# Fitting a nanobody to a Paraburkholderia cupin

A histidine sits on a β-strand of the target, a cupin domain-containing protein from Paraburkholderia. Its ring can both hydrogen bond and pack against aromatic side chains, and around it lie further strands and loops, one rich in proline.

Target sequence: MQLLSMTPRIFKSPQPADFSAFSPVPQPVGQPVTQTRSTSESVPAPGMQVGIWEATPGVWHRQVTKREYSYFIEGHCFFTPYDGEPIEIKAGDSVFFPENSLGIWDIREVTRKAYLIMD

Starting nanobody (VHH) sequence: QVQLQESGGGLVQAGGSLRLSCAASGTDISKNVNGWYRQAPGKEREFVATIDSDGSTSYADSVKGRFTISRDNAKNTVYLQMNSLKPEDTAVYYCAVIRPGKKLSLYWGQGTQVTVSS

In silico complex, binder last:
Amino acid sequence: MQLLSMTPRIFKSPQPADFSAFSPVPQPVGQPVTQTRSTSESVPAPGMQVGIWEATPGVWHRQVTKREYSYFIEGHCFFTPYDGEPIEIKAGDSVFFPENSLGIWDIREVTRKAYLIMD
Amino acid sequence: QVQLQESGGGLVQAGGSLRLSCAASGTDISKNVNGWYRQAPGKEREFVATIDSDGSTSYADSVKGRFTISRDNAKNTVYLQMNSLKPEDTAVYYCAVIRPGKKLSLYWGQGTQVTVSS
């Protein structure tokens, strides 16, 4: 039974305990190996995922194939599409990733983003 | 100018093997991350394997245990040994050089076709 709430959900600023443990990215490029952690929230909308994500410095292959909208809360990174130019991303920037936007993350500083991933 | 030239593609029966080569010029591959990527018709280019300057390797889950990346620094050449080939391995295979720096640079070869028949 899907129960759809009409009440808005607030996602408070995360405390350290709200995150998963750091884990290494699956397809790193060189050293250091990026570690990631995230919160995840259940939302009453099938096919949507929201949360806060955090990554340590390193280079790795992006694995998300779904559409994504992300607001970068802190940090500094580049995303290089396999067939495009590097995109520099700083705190305060937002990025929309179309479906199948694969490429390489280059995390220069600990980076945190609020994300919405959609089918 | 960085130039990458793939070779060794072709038609092979399922279960067979191929060895791809990527001759590089304009860069010293020993100082870069080198990689193989592939693109099947109607699909996006995907990661296959990388080899780091210290020799560390990484593989896509779909090829682990079947494919081996290596390089010969003296010949400035990167290899992909592909064993136990499956029809789903059919794609154009691209060599890539990932050069570290102030901005990460990504250089591509022209691609070589691999076709695996059942």
């Amino acid at each position: 039974m899907q129960l759809l709430s009409m009440t808005p959900r607030i996602f408070k600023s995360p405390q350290p305990a709200d995150f998963s443990a750091f884990s290494p990215v699956p397809q790193p490029v060189g050293q250091p190996v990026t570690q990631t952690r995230s919160t995840s929230e259940s939302v009453p909308a099938p096919g949507m995922q929201v949360g806060i994500w955090e990554a340590t410095p390193g280079v790795w292959h992006r694995q998300v194939t779904k559409r994504e909208y992300s607001y970068f809360i802190e940090g500094h990174c580049f995303f290089t599409p396999y067939d495009g130019e590097p995109i520099e991303i700083k705190a305060g920037d937002s990025v929309f990733f179309p479906e199948n936007s694969l490429g390489i993350w280059d995390i220069r500083e600990v980076t945190r983003k609020a994300y919405l991933i959609m089918d | 100018q960085v130039q990458l030239q793939e070779s060794g593609g072709g038609l092979v029966q399922a279960g067979g093997s191929l060895r791809l080569s990527c001759a590089a010029s304009g860069t010293d591959i020993s100082k870069n991350v080198n990689g193989w990527y592939r693109q099947a018709p109607g699909k996006e280019r995907e990661f296959v394997a990388t080899i780091d300057s210290d020799g560390s390797t990484s593989y896509a889950d779909s090829v682990k245990g079947r494919f081996t990346i290596s390089r010969d620094n003296a010949k400035n050449t990167v290899y992909l040994q592909m064993n136990s080939l499956k029809p789903e391995d059919t794609a154009v295979y691209y060599c890539a050089v990932i050069r570290p720096g102030k901005k990460l640079s990504l250089y591509w070869g022209q691609g070589t076709q691999v076709t695996v028949s059942s």

Every structure and outcome here was computed, by comparing predicted interfaces, and none was measured. Residues are numbered sequentially along each chain, not by an antibody scheme. Substitutions were always in the binder, and target residues are marked as such.

At the start, the binder's framework residues Tyr37, Arg45, Phe47 and Trp108 gathered around target His61 and Tyr82. Its CDR1 and CDR2 loops met target Val29 and Gly30, while CDR3 reached target Val59, Ile104 and Arg108. Each design was made from, and compared with, the best so far, called the baseline.

## 1. Asp52→Glu and Lys103→Phe

Think of Asp52→Glu with Lys103→Phe as a large downgrade to predicted binding. In CDR2, Asp52 had rested against target Gly30, while Lys103 in CDR3 had grazed target Arg108. The variant could not be placed reliably, so neither the longer acid nor the new ring could be singled out.

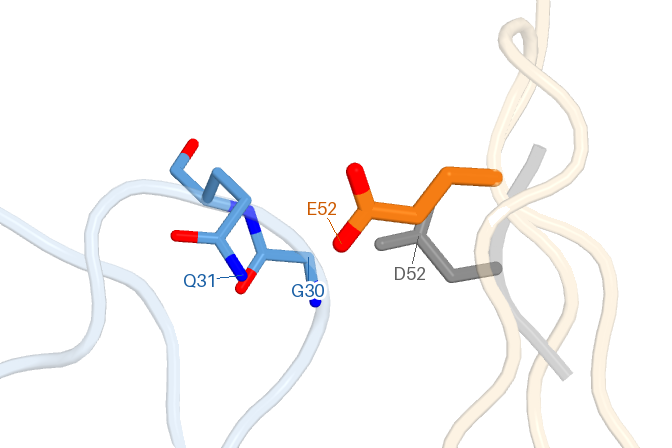
Asp52→Glu beside target Gly30 and Gln31, with the old side chain gray, the new one orange and target residues blue. These views use one predicted model apiece and draw its polar contacts as dashes; the discussion ignores those that don't recur across predictions.

## 2. Thr50→Asp, Asp52→Gly and Leu104→Asp

Following Thr50→Asp, Asp52→Gly and Leu104→Asp, the target was predicted to be bound far worse than by the baseline. No dependable pose emerged. Thr50 in CDR2 had brushed target Pro28 and His61, Asp52 had met target Gly30, and Leu104 in CDR3 had packed against target Val59. Putting charges beside nonpolar surface may have been costly, since they must shed water there.

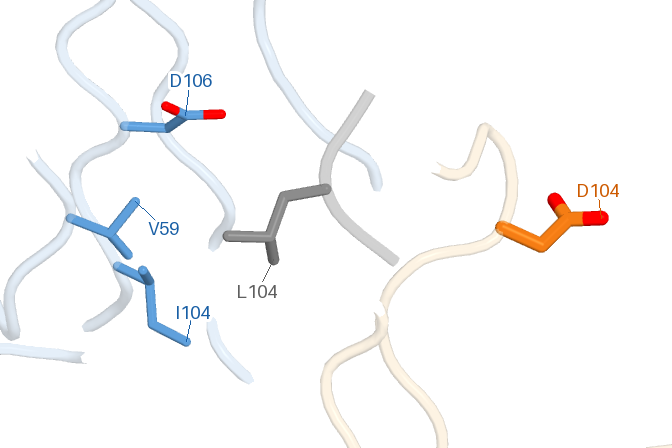
Leu104→Asp, laid onto the earlier pose, with target Val59, Ile104 and Asp106.

## 3. Gly101→Ser

What was modeled here was Gly101→Ser, and it appeared to impair binding. The backbone of Gly101 in CDR3 had hydrogen bonded to target Arg108, but the variant's position was uncertain. Glycine allows backbone angles that most residues resist, so the loop may have preferred that freedom.

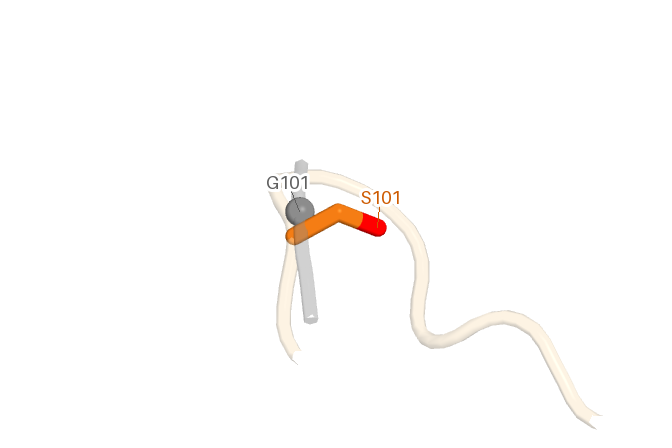
Gly101→Ser, with no target residue near enough to be drawn.

## 4. Asp52→Asn

The Asp52→Asn variant's affinity was estimated to be close to the baseline's, and it was not kept. Where the aspartate had leaned on target Gly30, the similarly sized amide hydrogen bonded to that residue's backbone. Binder Glu44 also drew near the like-charged target Asp83. The negative charge at position 52 seemed dispensable.

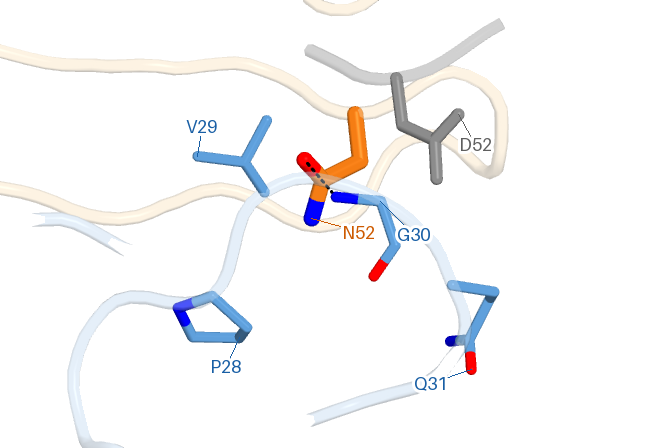
Asp52→Asn beside target Pro28, Val29, Gly30 and Gln31.

## 5. Thr50→Lys

Thr50→Lys amounted to a severe downgrade in modeled binding. Threonine had only lightly touched target Pro28 and His61, yet with lysine the complex had no trustworthy arrangement. A long, charged side chain probably suited this spot poorly, which shows that a residue can be constrained despite making little contact.

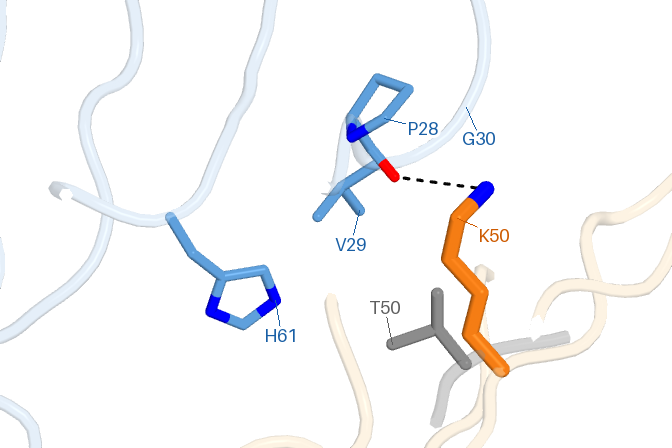
Thr50→Lys with target Pro28, Val29, Gly30 and His61.

## 6. Leu104→Gln and Leu106→Thr

After Leu104→Gln and Leu106→Thr, the target was expected to be held much more weakly, and no convincing pose was found. These CDR3 leucines had covered target Val59 and Ile104, respectively. Making both more polar plausibly spoiled a hydrophobic patch, though their separate costs were unknown.

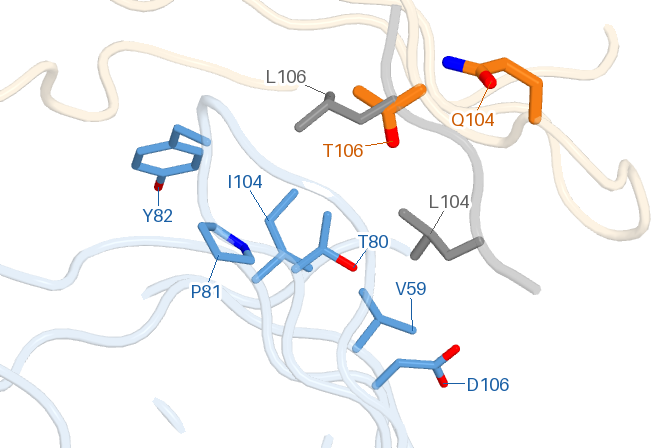
Leu104→Gln and Leu106→Thr, laid onto the earlier pose, near target Val59, Thr80, Tyr82, Ile104 and Asp106.

## 7. Val33→Leu, Tyr59→His and Leu104→Arg

Val33→Leu, Tyr59→His and Leu104→Arg were modeled together and appeared to weaken binding greatly. Val33 in CDR1 had packed against target Val29, Tyr59 in CDR2 had skimmed target Gln27, and Leu104 had covered target Val59. With all three CDRs altered and no reliable placement, the cause stayed open.

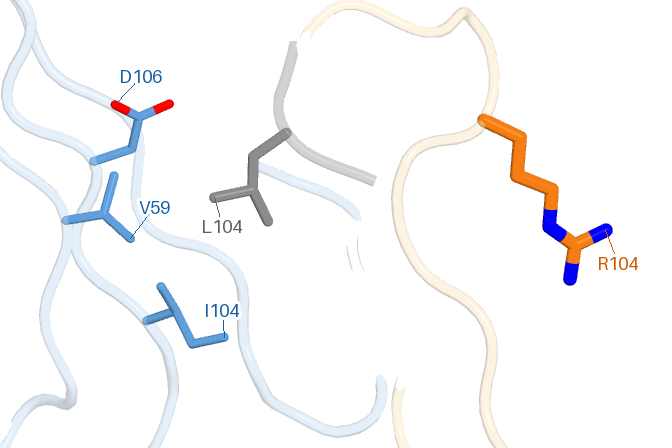
Leu104→Arg, laid onto the earlier pose, with target Val59, Ile104 and Asp106.

## 8. Ser58→Tyr

The Ser58→Tyr variant's affinity was estimated to be far higher than the baseline's. In CDR2, serine had scarcely reached target Pro26, Gln27 and Pro28, whereas tyrosine packed against target Pro28. Aromatic faces pair well with proline rings, which likely explained the gain. Binder Asp52 traded its packing on target Gly30 for a hydrogen bond to that backbone, and binder Glu44 approached target Asp83. This design became the baseline.

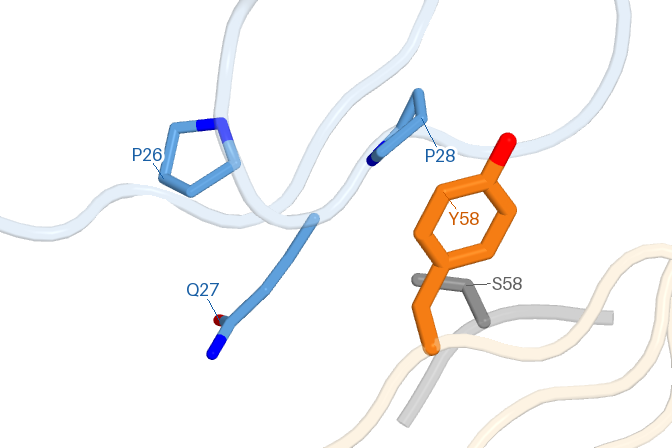
Ser58→Tyr beside target Pro26, Gln27 and Pro28.

## 9. Asp52→Ile, Tyr58→Leu and Tyr59→Trp

Think of Asp52→Ile, Tyr58→Leu and Tyr59→Trp as a steep downgrade to computed binding. Isoleucine could not replace the hydrogen bond from Asp52 to target Gly30, and leucine offered target Pro28 no aromatic face. The backbone of Tyr59 had bonded to target Gln27, but without a settled pose the fate of that contact was unclear.

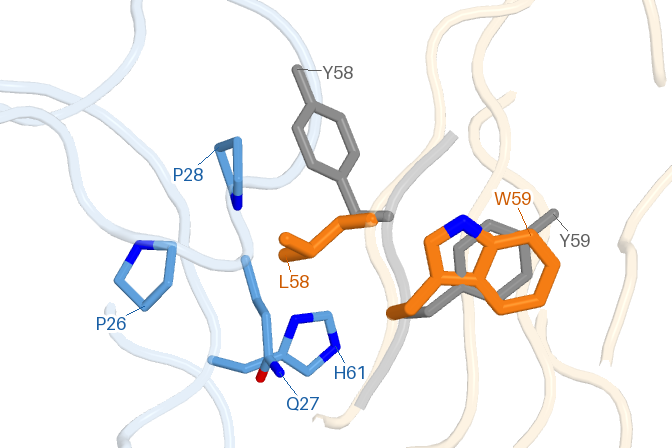
Tyr58→Leu and Tyr59→Trp, laid onto the earlier pose, with target Pro26, Gln27, Pro28 and His61.

## 10. Val33→Ala, Tyr58→Ser and Leu106→Met

Following Val33→Ala, Tyr58→Ser and Leu106→Met, predicted binding fell far below the baseline's, and the pose became doubtful. The original residues had packed against target Val29, Pro28 and Ile104, respectively. Restoring serine undid the gain of design 8 and probably contributed, so little could be concluded about the other substitutions.

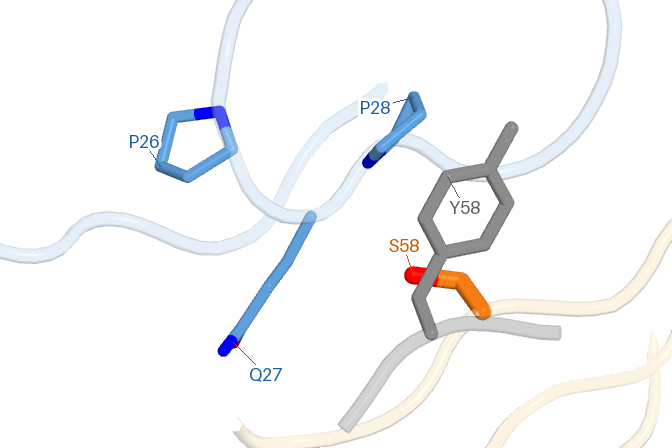
Tyr58→Ser beside target Pro26, Gln27 and Pro28.

## 11. Asn32→His, Pro100→Arg and Leu106→Met

Modeled next were Asn32→His, Pro100→Arg and Leu106→Met, which appeared to enhance binding. Position 32 in CDR1 made no lasting contact before or after, and methionine met target Ile104 as leucine had. Pro100 in CDR3 had been idle, but arginine formed a salt bridge with target Asp106, hydrogen bonded to the backbone of target Ile107, and lay against target Val59 and the like-charged Arg108. That made it the likeliest contributor, although it was not isolated.

Binder Thr50 and Asp52 now bonded to the backbone of target Val29 and Gln31, respectively, while binder Lys102 lost a backbone bond to target Arg108. All three substitutions entered the baseline.

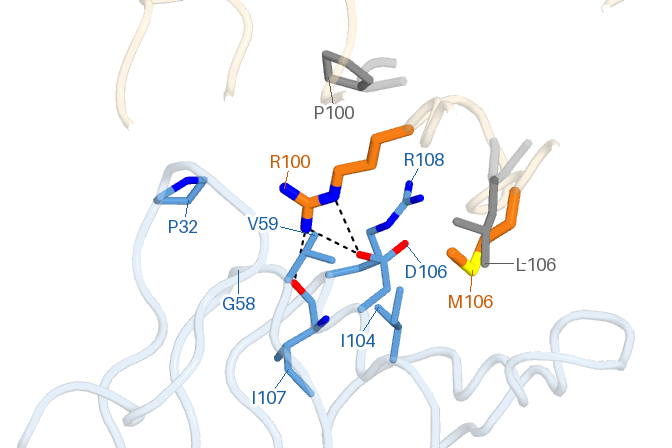
Pro100→Arg and Leu106→Met near target Val59, Ile104, Asp106, Ile107 and Arg108.

## 12. Leu104→Ile

The Leu104→Ile variant's affinity was estimated to be lower than the baseline's. Leucine now lay against target Thr80 and Asp106, and isoleucine exchanged the Thr80 contact for target Val59. The bonds from binder Thr50 and Asp52 to target Val29 and Gln31 disappeared, although others formed nearby. Because these side chains are isomers, shape seemed to matter as well as hydrophobicity.

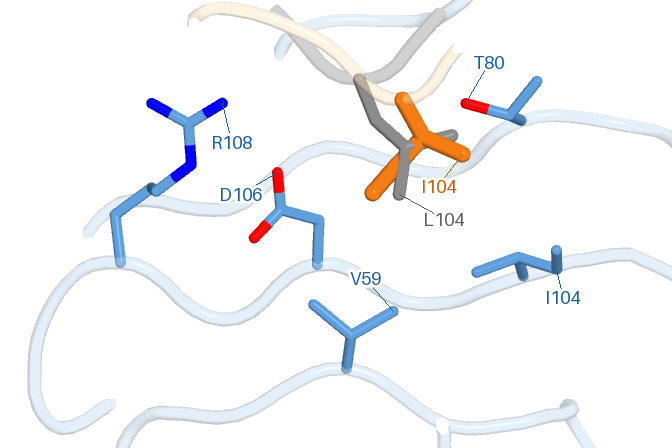
Leu104→Ile with target Val59, Thr80, Ile104, Asp106 and Arg108.

## 13. Leu104→Arg

Leu104→Arg alone was a major downgrade to predicted binding. Arginine left target Thr80, packed against target Val59 and formed a salt bridge with target Asp106, close to the positive target Arg108. Meanwhile, binder Arg100 lost its own bridge to that aspartate and its contacts with target Val59 and Ile107. The arginines apparently competed, so the new salt bridge merely displaced an existing one.

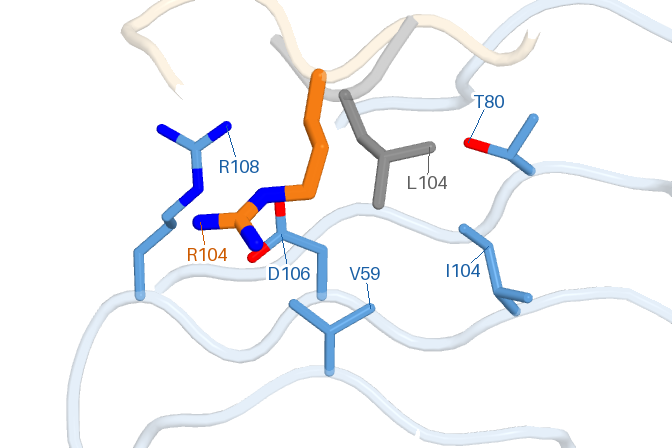
Leu104→Arg with target Val59, Thr80, Ile104, Asp106 and Arg108.

## 14. Tyr58→Pro and Leu104→Tyr

Following Tyr58→Pro and Leu104→Tyr, the target was predicted to be bound much less well. In this baseline, Tyr58 spread across target Pro28, Val29, Gly30 and Val33 and hydrogen bonded to target Gln31. Proline retained only the Pro28 contact. Tyr104 met target Val59 in place of Thr80, perhaps crowding binder Arg100, whose salt bridge broke. Binder Tyr37 also lost its hydrogen bond to target His61.

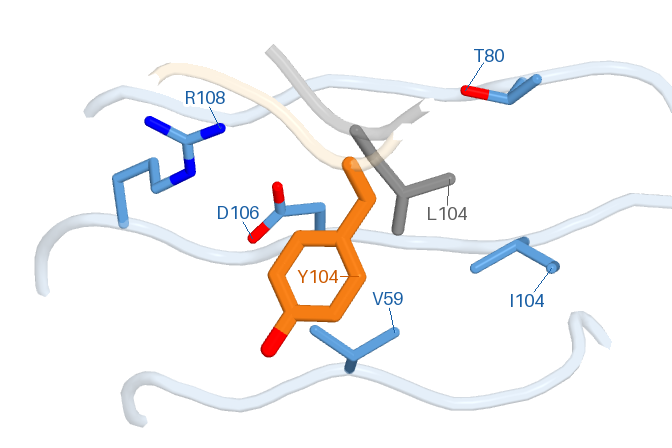
Leu104→Tyr with target Val59, Thr80, Ile104, Asp106 and Arg108.

## 15. Tyr58→Ala and Leu104→Phe

This model combined Tyr58→Ala with Leu104→Phe, and they appeared to impair binding severely. Alanine gave up the tyrosine's broad coverage and just grazed target Pro28. Phenylalanine kept leucine's contacts and added target Val59 and Ile104, but binder Thr50 lost its bond to target Val29. The extra packing did not rescue the design, though phenylalanine's own effect remained unknown.

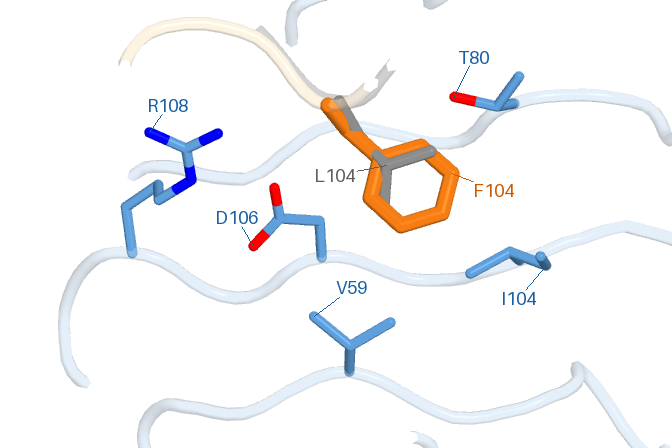
Leu104→Phe with target Val59, Thr80, Ile104, Asp106 and Arg108.

## 16. Val33→Pro

The Val33→Pro variant's estimated affinity was about level with the baseline's, and it was set aside. Proline, also small and nonpolar, packed against target Val29 as valine had. Hydrogen bonds to the target's Val29 and Gln31 gave way to others involving its Gly30, Gln27 and Arg108, apparently an even exchange.

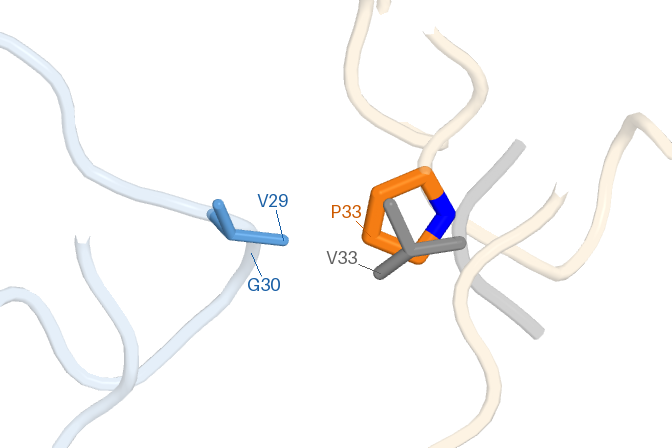
Val33→Pro beside target Val29 and Gly30.

## 17. Val33→Ala and Asp54→Gly

Think of Val33→Ala with Asp54→Gly as an upgrade to predicted binding. Alanine only brushed target Val29, and glycine in CDR2 gave up a faint contact with target Gln31. The gains lay elsewhere: binder Thr50 bonded to the backbone of target Pro28, binder Ile98 reached target Ile104, and the backbone of binder Leu104 bonded to target Thr80. Smaller side chains may have let the surfaces settle together, though neither could be credited alone. Both joined the baseline.

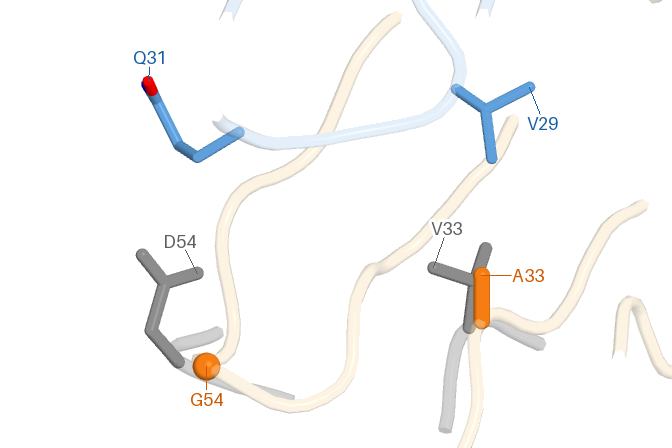
Val33→Ala and Asp54→Gly near target Val29 and Gln31.

## 18. Thr50→Glu, Arg100→Thr and Lys103→Tyr

After Thr50→Glu, Arg100→Thr and Lys103→Tyr, the target was expected to be bound far more weakly. Glutamate abandoned threonine's bonds to the backbone of target Pro28 and Val29 and bonded to target His61, which lost its bond to binder Tyr37. Thr100 made no persistent contact, forfeiting the salt bridge. Tyr103 kept lysine's packing against target Phe78 but not Pro86. Any of these losses could have mattered.

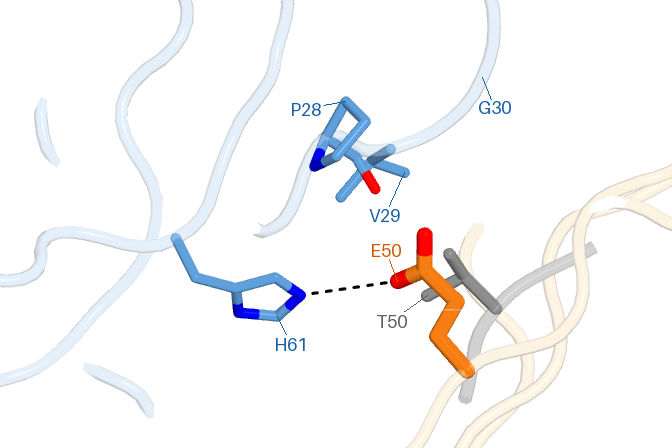
Thr50→Glu with target Pro28, Val29, Gly30 and His61.

## 19. Asp52→Glu, Tyr58→Thr and Gly101→Asn

Asp52→Glu, Tyr58→Thr and Gly101→Asn were modeled together and appeared to reduce binding sharply. Glutamate still touched target Gly30 but lost the bond to target Gln31. Threonine met target Gln27 and the Pro28 backbone, leaving the rest of the tyrosine's footprint, and binder Thr50 lost its hold on that loop. Asn101 preserved the backbone bond to target Arg108, so the damage more likely arose in CDR2.

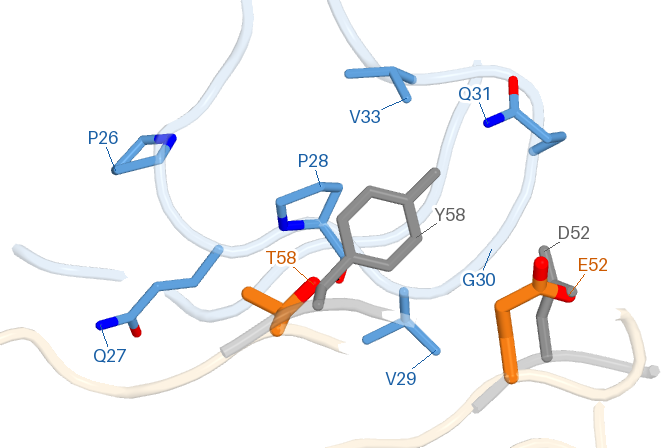
Tyr58→Thr and Asp52→Glu along the target stretch from Pro26 to Gln31, with target Val33.

## What the target wants

Design 17 was the best overall, with a confidently modeled interface and far better predicted binding than the start. It carried Asn32→His, Val33→Ala, Asp54→Gly, Ser58→Tyr, Pro100→Arg and Leu106→Met.

Final nanobody sequence: QVQLQESGGGLVQAGGSLRLSCAASGTDISKHANGWYRQAPGKEREFVATIDSGGSTYYADSVKGRFTISRDNAKNTVYLQMNSLKPEDTAVYYCAVIRRGKKLSMYWGQGTQVTVSS

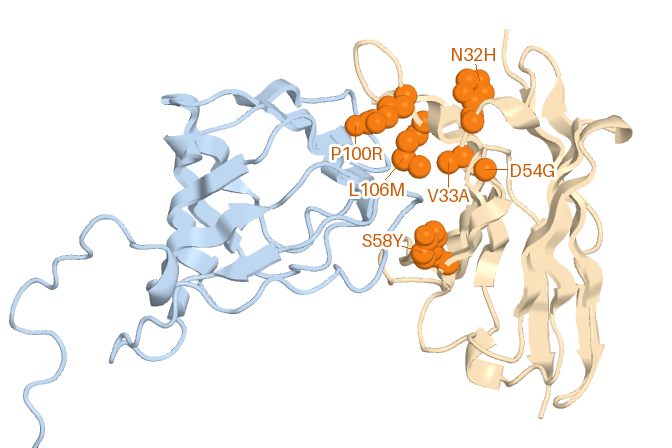
The final complex, with the target pale blue, the binder pale orange and side chains that differ from the start as orange spheres.

Along the target loop around Pro28, the predictions favored tyrosine at binder position 58, the clearest single gain. They also favored compact polar side chains that could bond to the loop's backbone: threonine at 50 and aspartate or asparagine at 52. Small residues suited position 33, with alanine favored alongside glycine at 54.

In CDR3, they favored arginine at 100 facing target Asp106, glycine at 101, leucine at 104 against target Val59 and Thr80, and a nonpolar side chain such as methionine at 106 against target Ile104. Binder Ile98 and Lys103 added packing. Framework Tyr37, Phe47 and Trp108 covered target His61 and Tyr82, and Glu44 met target Asn100 and Leu102, but these were never varied.

The predictions disfavored designs that removed Tyr58, put a charge at 50, or replaced Gly101 or Leu104, although many of those substitutions were seen only in combination. Above all at position 104, they argued against adding a second arginine that competes for target Asp106.